# Fitting a nanobody to a Nocardioides immunity protein

How can a binder cover an oily surface without stranding the charges beside it? That is the problem posed by this contact-dependent growth inhibition system immunity protein from Nocardioides, whose helices mix leucine and alanine with charged side chains and lead into an acidic, proline-rich tail.

Target sequence: MSAFELLGGAYFYQTWSYDYPTPEAVVTHFLDDEPESVVELLTEVDRFIASDLSESQLDDVLDKAGFCYSPRLDGRTNRGWLEVVAAMSARHVLRLPPEHD

Starting nanobody: QVKLQQSGGGLVQPGGSLRLSCAASESVFGLYLMGWYRQAPGNQRELVATIISRRITLYADSVKGRFTISRDNAKNTVYLQMNNLEPGDTAVYYCNLLLLLPTGRVKNYWGQGTQVTVSS

Structures and outcomes here are computed rather than measured, each effect resting on how a model rates its predicted interface. Numbering is sequential along each chain, not by an antibody scheme. Substitutions are always in the binder, mostly in its binding loops (CDR1 to CDR3), and each step is compared with the best so far, the working design.

1. What happens when Ile56Arg puts a charge where CDR2 grazes the helices, and Leu101Tyr replaces a CDR3 leucine resting on target Glu99? The variant is predicted to bind far worse. Arg56 forms salt bridges with target Asp46 and Glu83, but Tyr101 gives up Glu99, and binder Ile52 leaves target Leu42. The new charge pairs apparently cannot repay the lost packing.

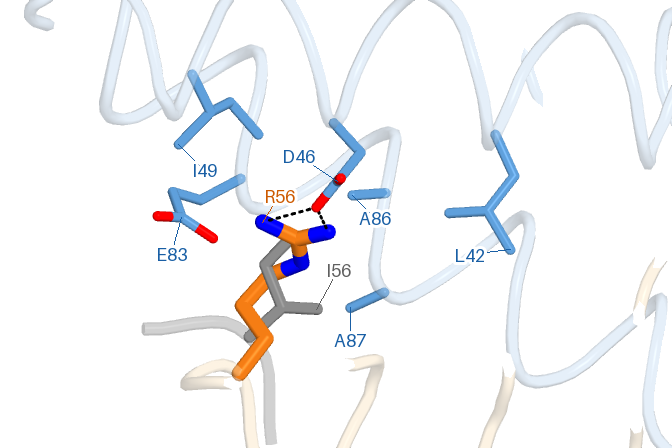
Ile56Arg near target Asp46 and Glu83, with the old side chain gray, the new one orange and target residues blue. Dashes in these pictures mark polar contacts in a single prediction; the text goes by what most predictions agree on, which may be fewer bonds.

2. Binder Leu98 lies against target Val93, Asn108 skims target Pro98, and Lys107 has no lasting partner. How do Leu98Asp, Lys107Tyr and Asn108Phe fare? They are disfavored by the calculation. None makes firm contact, and binder Val106 loses its backbone hydrogen bond to target Glu99. Placing aspartate beside the oily target Leu94 may be part of the cost.

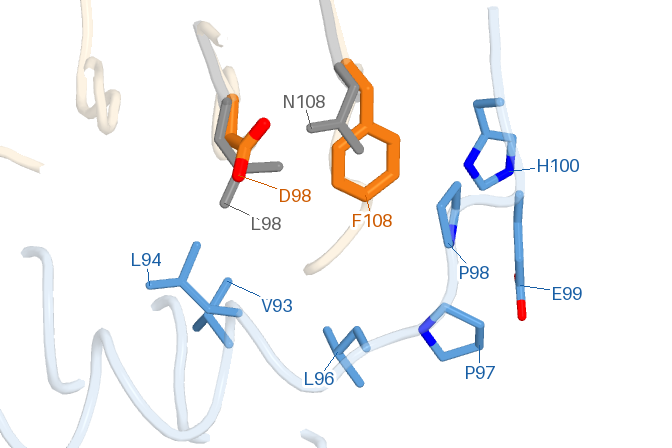
Asn108Phe and Leu98Asp with target Val93, Leu94, Leu96 and Glu99.

3. Binder Leu58 covers target Ala87, Ala90 and Arg91, Val106 bonds to the tail's backbone, and Asn108 skims target Pro98. What do Leu58Ile, Val106Ile and Asn108Ser do? They are expected to enhance affinity and enter the working design. Ile106 keeps the bond and adds packing against target Leu96, Pro97 and Pro98, Ser108 settles on Pro98, and Ile58 retains Ala90 and Arg91. A closer fit to the tail's nonpolar surface is the likely gain.

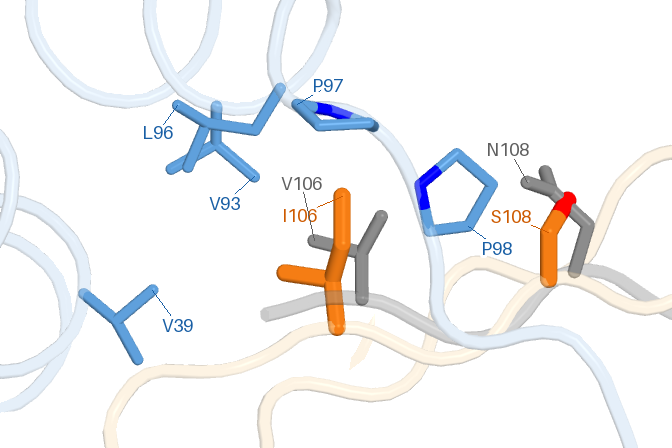
Val106Ile and Asn108Ser beside target Leu96, Pro97 and Pro98.

4. Binder Leu31 rests on target Leu42, Thr43 and Asp46, Leu33 meets target Leu94, and Arg55 pairs with target Glu83. What follows from Leu31His, Leu33Ile and Arg55Tyr? This design is predicted to bind worse. His31 keeps only Thr43, while Ile33 and Tyr55 make glancing contacts. Thinner packing and the missing salt bridge could both contribute.

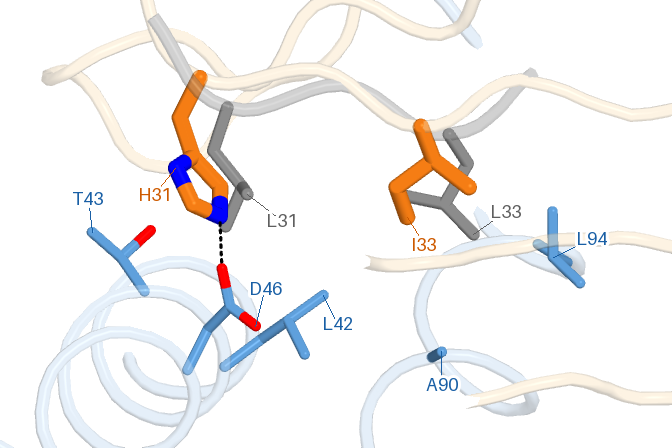
Leu31His and Leu33Ile with target Leu42, Thr43, Asp46 and Leu94.

5. What about Leu31Pro and Arg55Lys, at two of those same contacts, together with Ile52Pro, where isoleucine lies on target Leu42 and Ala90? The set is strongly disfavored by the calculation. No reliable binding arrangement emerges, so there are no new contacts to read. Proline restricts the backbone and removes an amide hydrogen, so two of them may distort the loops.

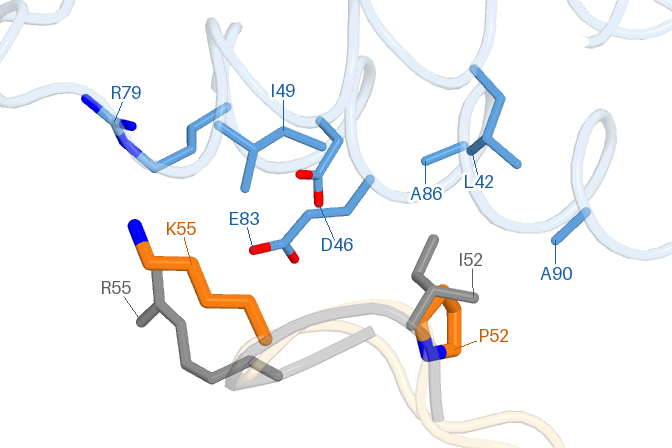
Ile52Pro and Arg55Lys laid onto the earlier design's pose, near target Leu42, Glu83 and Ala90.

6. Binder Ile56 now contacts target Ala87, Leu100 meets target Leu42, and Lys107 pairs with target Asp101. How does the interface take Ile56His, Leu100Ile and Lys107Gln? They are expected to reduce affinity sharply. His56 reaches target Ile49 and Glu83, but Ile100 only brushes Leu42, and both Gln107 and binder Arg105 are left without salt bridges. The grip of CDR3 seems to loosen on helix and tail alike.

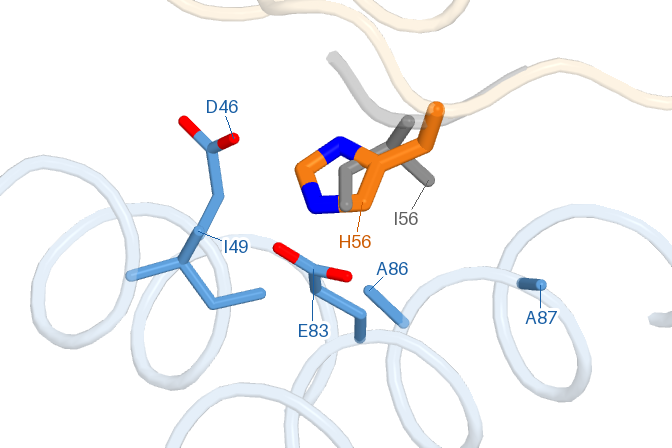
Ile56His among target Ile49, Glu83 and Ala87.

7. Binder Ser53 just reaches target Asp46, while Leu99 has no regular contact. What comes of adding two positive charges, Ser53Arg and Leu99Arg? The pair is predicted to bind worse. Arg53 makes a salt bridge with Asp46 and Arg99 finds no partner, while binder Leu31 loses target Thr43 and Ile52 loses target Ala90. This step alone cannot say which arginine is responsible.

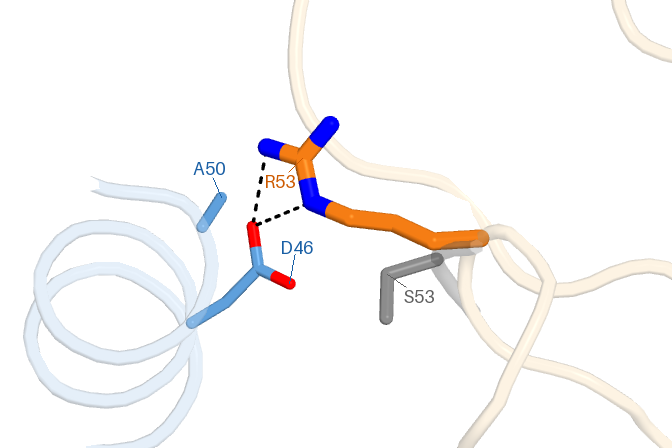
Ser53Arg beside target Asp46 and Ala50.

8. Binder Ile58 sits on target Ala90 and Arg91, and Leu98 now only skims target Val93 and Leu94. Do Ile58Phe and Leu98Ile help or hurt? The calculation disfavors them. Phe58 adds target Ala87 and Ile98 settles on Leu94, but binder Leu33 loses that leucine and Arg105 loses its salt bridge to target Glu99. Local gains seem to displace contacts elsewhere.

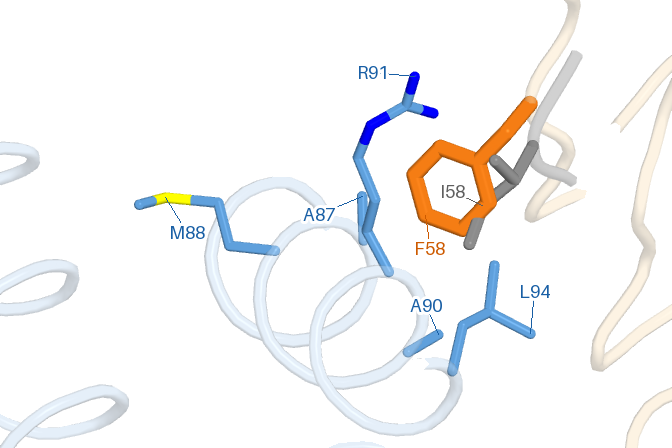
Ile58Phe with target Ala87, Ala90 and Arg91.

9. Binder Arg54 has no stable partner, Gly104 grazes target Val39, and Ser108 rests on target Pro98. What is the effect of Arg54Leu, Gly104Leu and Ser108Arg? They are expected to reduce affinity. Leu104 meets target Glu36 and Val39, and Arg108 engages target Asp101 and the Leu96 backbone. However, binder Arg105 loses target Glu99 and Ile106 loses target Pro97, suggesting that the new contacts compete with the existing hold on the tail.

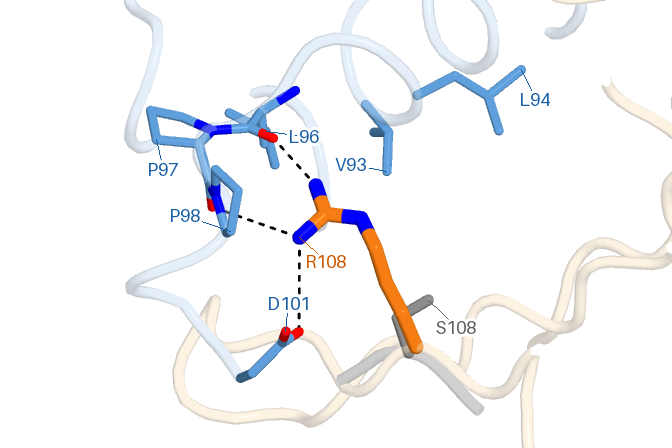
Ser108Arg near target Leu96, Pro98 and Asp101.

10. Binder Leu31 covers target Leu42, Thr43 and Asp46, while Ile106 lies along target Leu96 to Glu99. Where do Leu31Trp and Ile106Asp lead? The result is predicted to bind much worse. Trp31 keeps the same partners, but Asp106 trades its packing and backbone bond for a salt bridge to target Arg95. A carboxylate is probably a poor match for the tail's leucine and prolines, though the tryptophan may also matter.

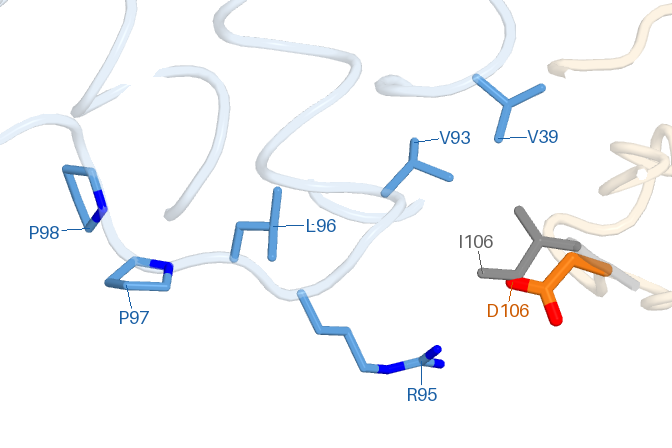
Ile106Asp with target Arg95, Leu96, Pro97 and Pro98.

11. In CDR2, Ile52 and Ile58 both touch target Ala90, and Ser53 grazes target Asp46. How are Ile52Leu, Ser53Asn and Ile58Val received? They are disfavored by the calculation. Asn53 gains a hydrogen bond to Asp46, but neither Leu52 nor Val58 holds Ala90, which binder Leu33 now meets. Fitting against so small a residue may depend on exact side-chain shape.

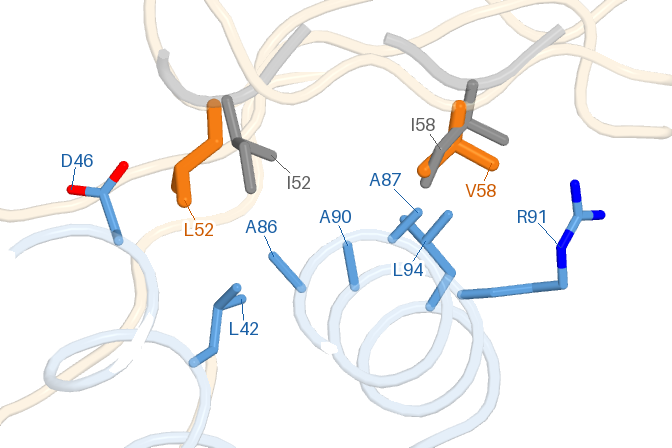
Ile58Val and Ile52Leu around target Leu42, Ala90 and Arg91.

12. With binder Ser53 near target Asp46, Ile106 along the tail and Lys107 paired with target Asp101, what do Ser53His, Ile106Tyr and Lys107Leu bring? They are expected to reduce affinity greatly. His53 contacts target Asp46 and Ala50, and Tyr106 bonds to the backbone of target Pro97. Yet the Leu96 packing, Glu99 backbone bond and Asp101 salt bridge all vanish from the tail, which likely outweighs those gains.

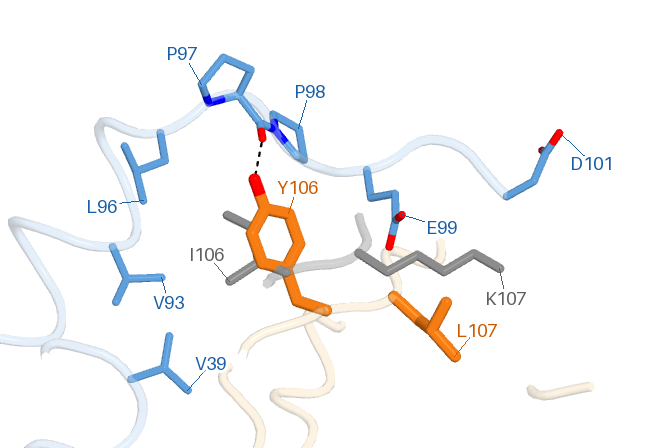
Ile106Tyr and Lys107Leu beside target Pro97, Glu99 and Asp101.

13. What if the CDR2 trio facing target Leu42, Asp46, Ala90 and Arg91 instead receives Ile52Leu, Ser53Val and Ile58Arg? This variant is predicted to bind far worse, and the model cannot place it with confidence. Repulsion between Arg58 and target Arg91 is plausible, but there are no dependable contacts to confirm it.

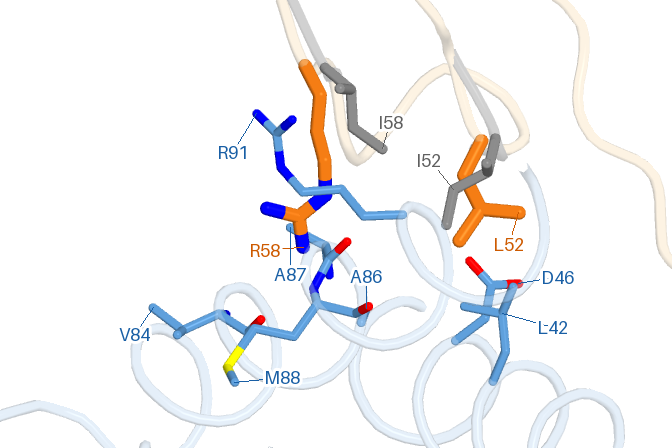
Ile52Leu and Ile58Arg laid onto the earlier design's pose, near target Leu42, Ala87 and Arg91.

14. Binder Val28 and Arg54 make no persistent contact, and Ile56 leans on target Ala87. How do Val28Ser, Arg54Asn and Ile56Val compare? They are favored by the calculation and join the working design. Val56 nestles against target Glu83, Ala86 and Ala87, while Ser28 and Asn54 remain unengaged. The smaller valine may seat more closely on the helix, although indirect effects of the other two cannot be excluded.

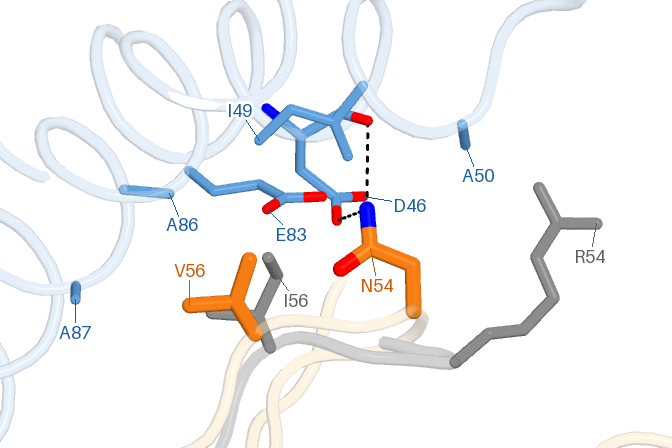
Ile56Val and Arg54Asn with target Glu83, Ala86 and Ala87.

15. Binder Ile52 now touches target Asp46 and Ala90, Arg55 brushes target Glu83, and Thr103 has no settled contact. What does trimming them with Ile52Val, Arg55Gly and Thr103Ser do? It is expected to reduce affinity. Val52 scarcely reaches Ala90, the other two lack partners, and binder Val56 loses target Glu83 and Ala86. The longer side chains probably help brace CDR2.

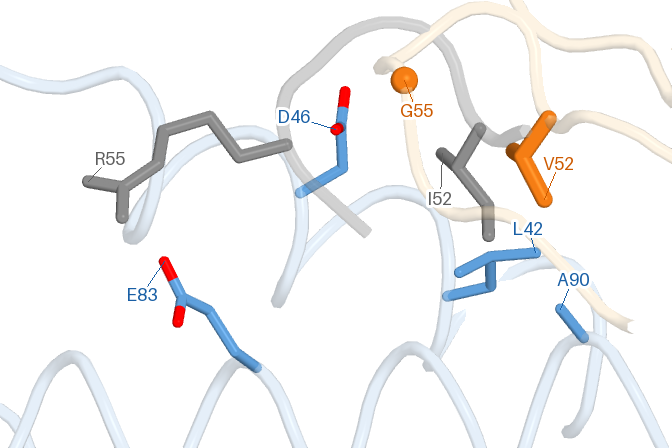
Ile52Val and Arg55Gly near target Asp46, Glu83 and Ala90.

16. Binder Tyr32 has no regular partner, and Ser53 still only grazes target Asp46. What happens with Tyr32Thr and Ser53Arg? The variant is predicted to bind better and becomes the working design. Arg53 forms a salt bridge with Asp46 and lies against target Ala50, while binder Ile52 gains target Leu42 and Ile58 gains target Ala87. Thr32 stays unengaged. The same bridge appears in step 7 alongside lost packing, so its value seems to depend on the accompanying substitution or the surrounding loop.

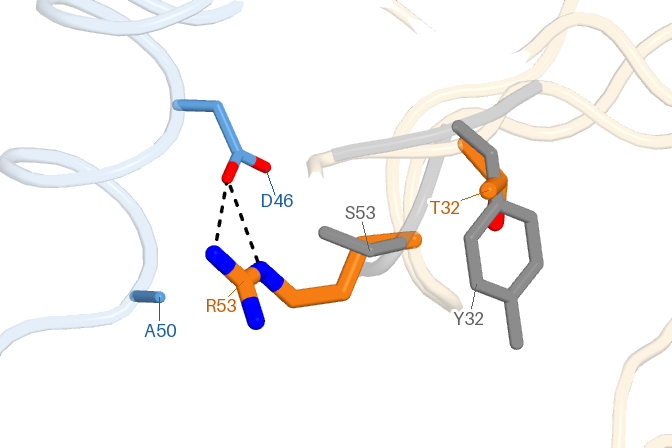
Ser53Arg and Tyr32Thr with target Asp46 and Ala50.

17. Binder Leu33 spans target Leu42 and Leu94, Ile58 covers target Ala87, Ala90 and Arg91, and Ile106 holds the tail. How do Leu33Thr, Ile58Trp and Ile106Val fare? The calculation strongly disfavors them and yields no trustworthy complex. Valine at 106 is compatible with the starting interface, so suspicion falls more on the bulky tryptophan or the polar threonine, though neither is isolated.

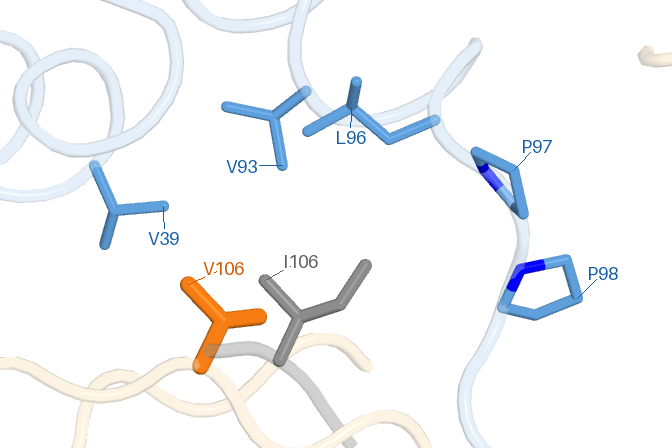
Ile106Val beside target Leu96, Pro97 and Pro98.

The best design overall is that of step 16, which is predicted to bind far better than the start and has a confidently modelled interface. It carries Val28Ser, Tyr32Thr, Ser53Arg, Arg54Asn, Ile56Val, Leu58Ile, Val106Ile and Asn108Ser.

Final nanobody: QVKLQQSGGGLVQPGGSLRLSCAASESSFGLTLMGWYRQAPGNQRELVATIIRNRVTIYADSVKGRFTISRDNAKNTVYLQMNNLEPGDTAVYYCNLLLLLPTGRIKSYWGQGTQVTVSS

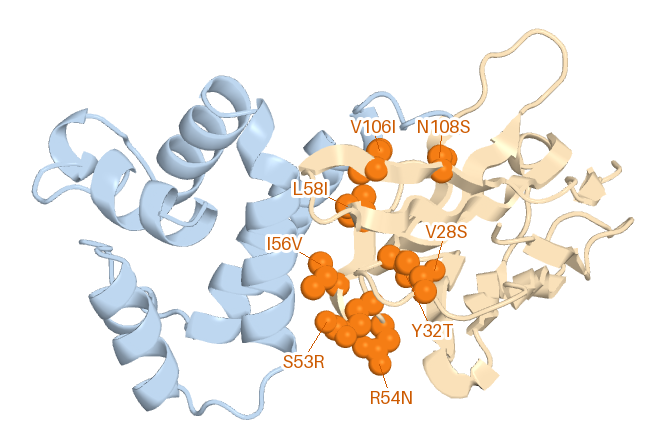
The final complex, with the target pale blue, the binder pale orange and side chains that differ from the start as orange spheres.

What, then, does this target want? On the helices, the predictions favor aliphatic side chains of modest size and particular shape. Binder Leu31, Leu33, Ile52 and Leu100 gather around target Leu42, while Val56 and Ile58 cover the shallow patch of target Ala86, Ala87 and Ala90. Along the tail, they favor isoleucine at binder position 106, lying against target Leu96 and the prolines while its backbone bonds to Glu99, with a small serine at 108.

Around this core, the favored design pairs long, positive side chains with the target's acids: binder Arg53 with Asp46, Arg55 with Glu83, Arg105 with Glu99 and Lys107 with Asp101. Because substitutions come in groups, preferences at single positions remain inferences. Still, the predictions argue against aromatic or charged residues at binder positions 56, 58 and 106, against prolines at 31 and 52, and against new salt bridges bought at the price of existing packing.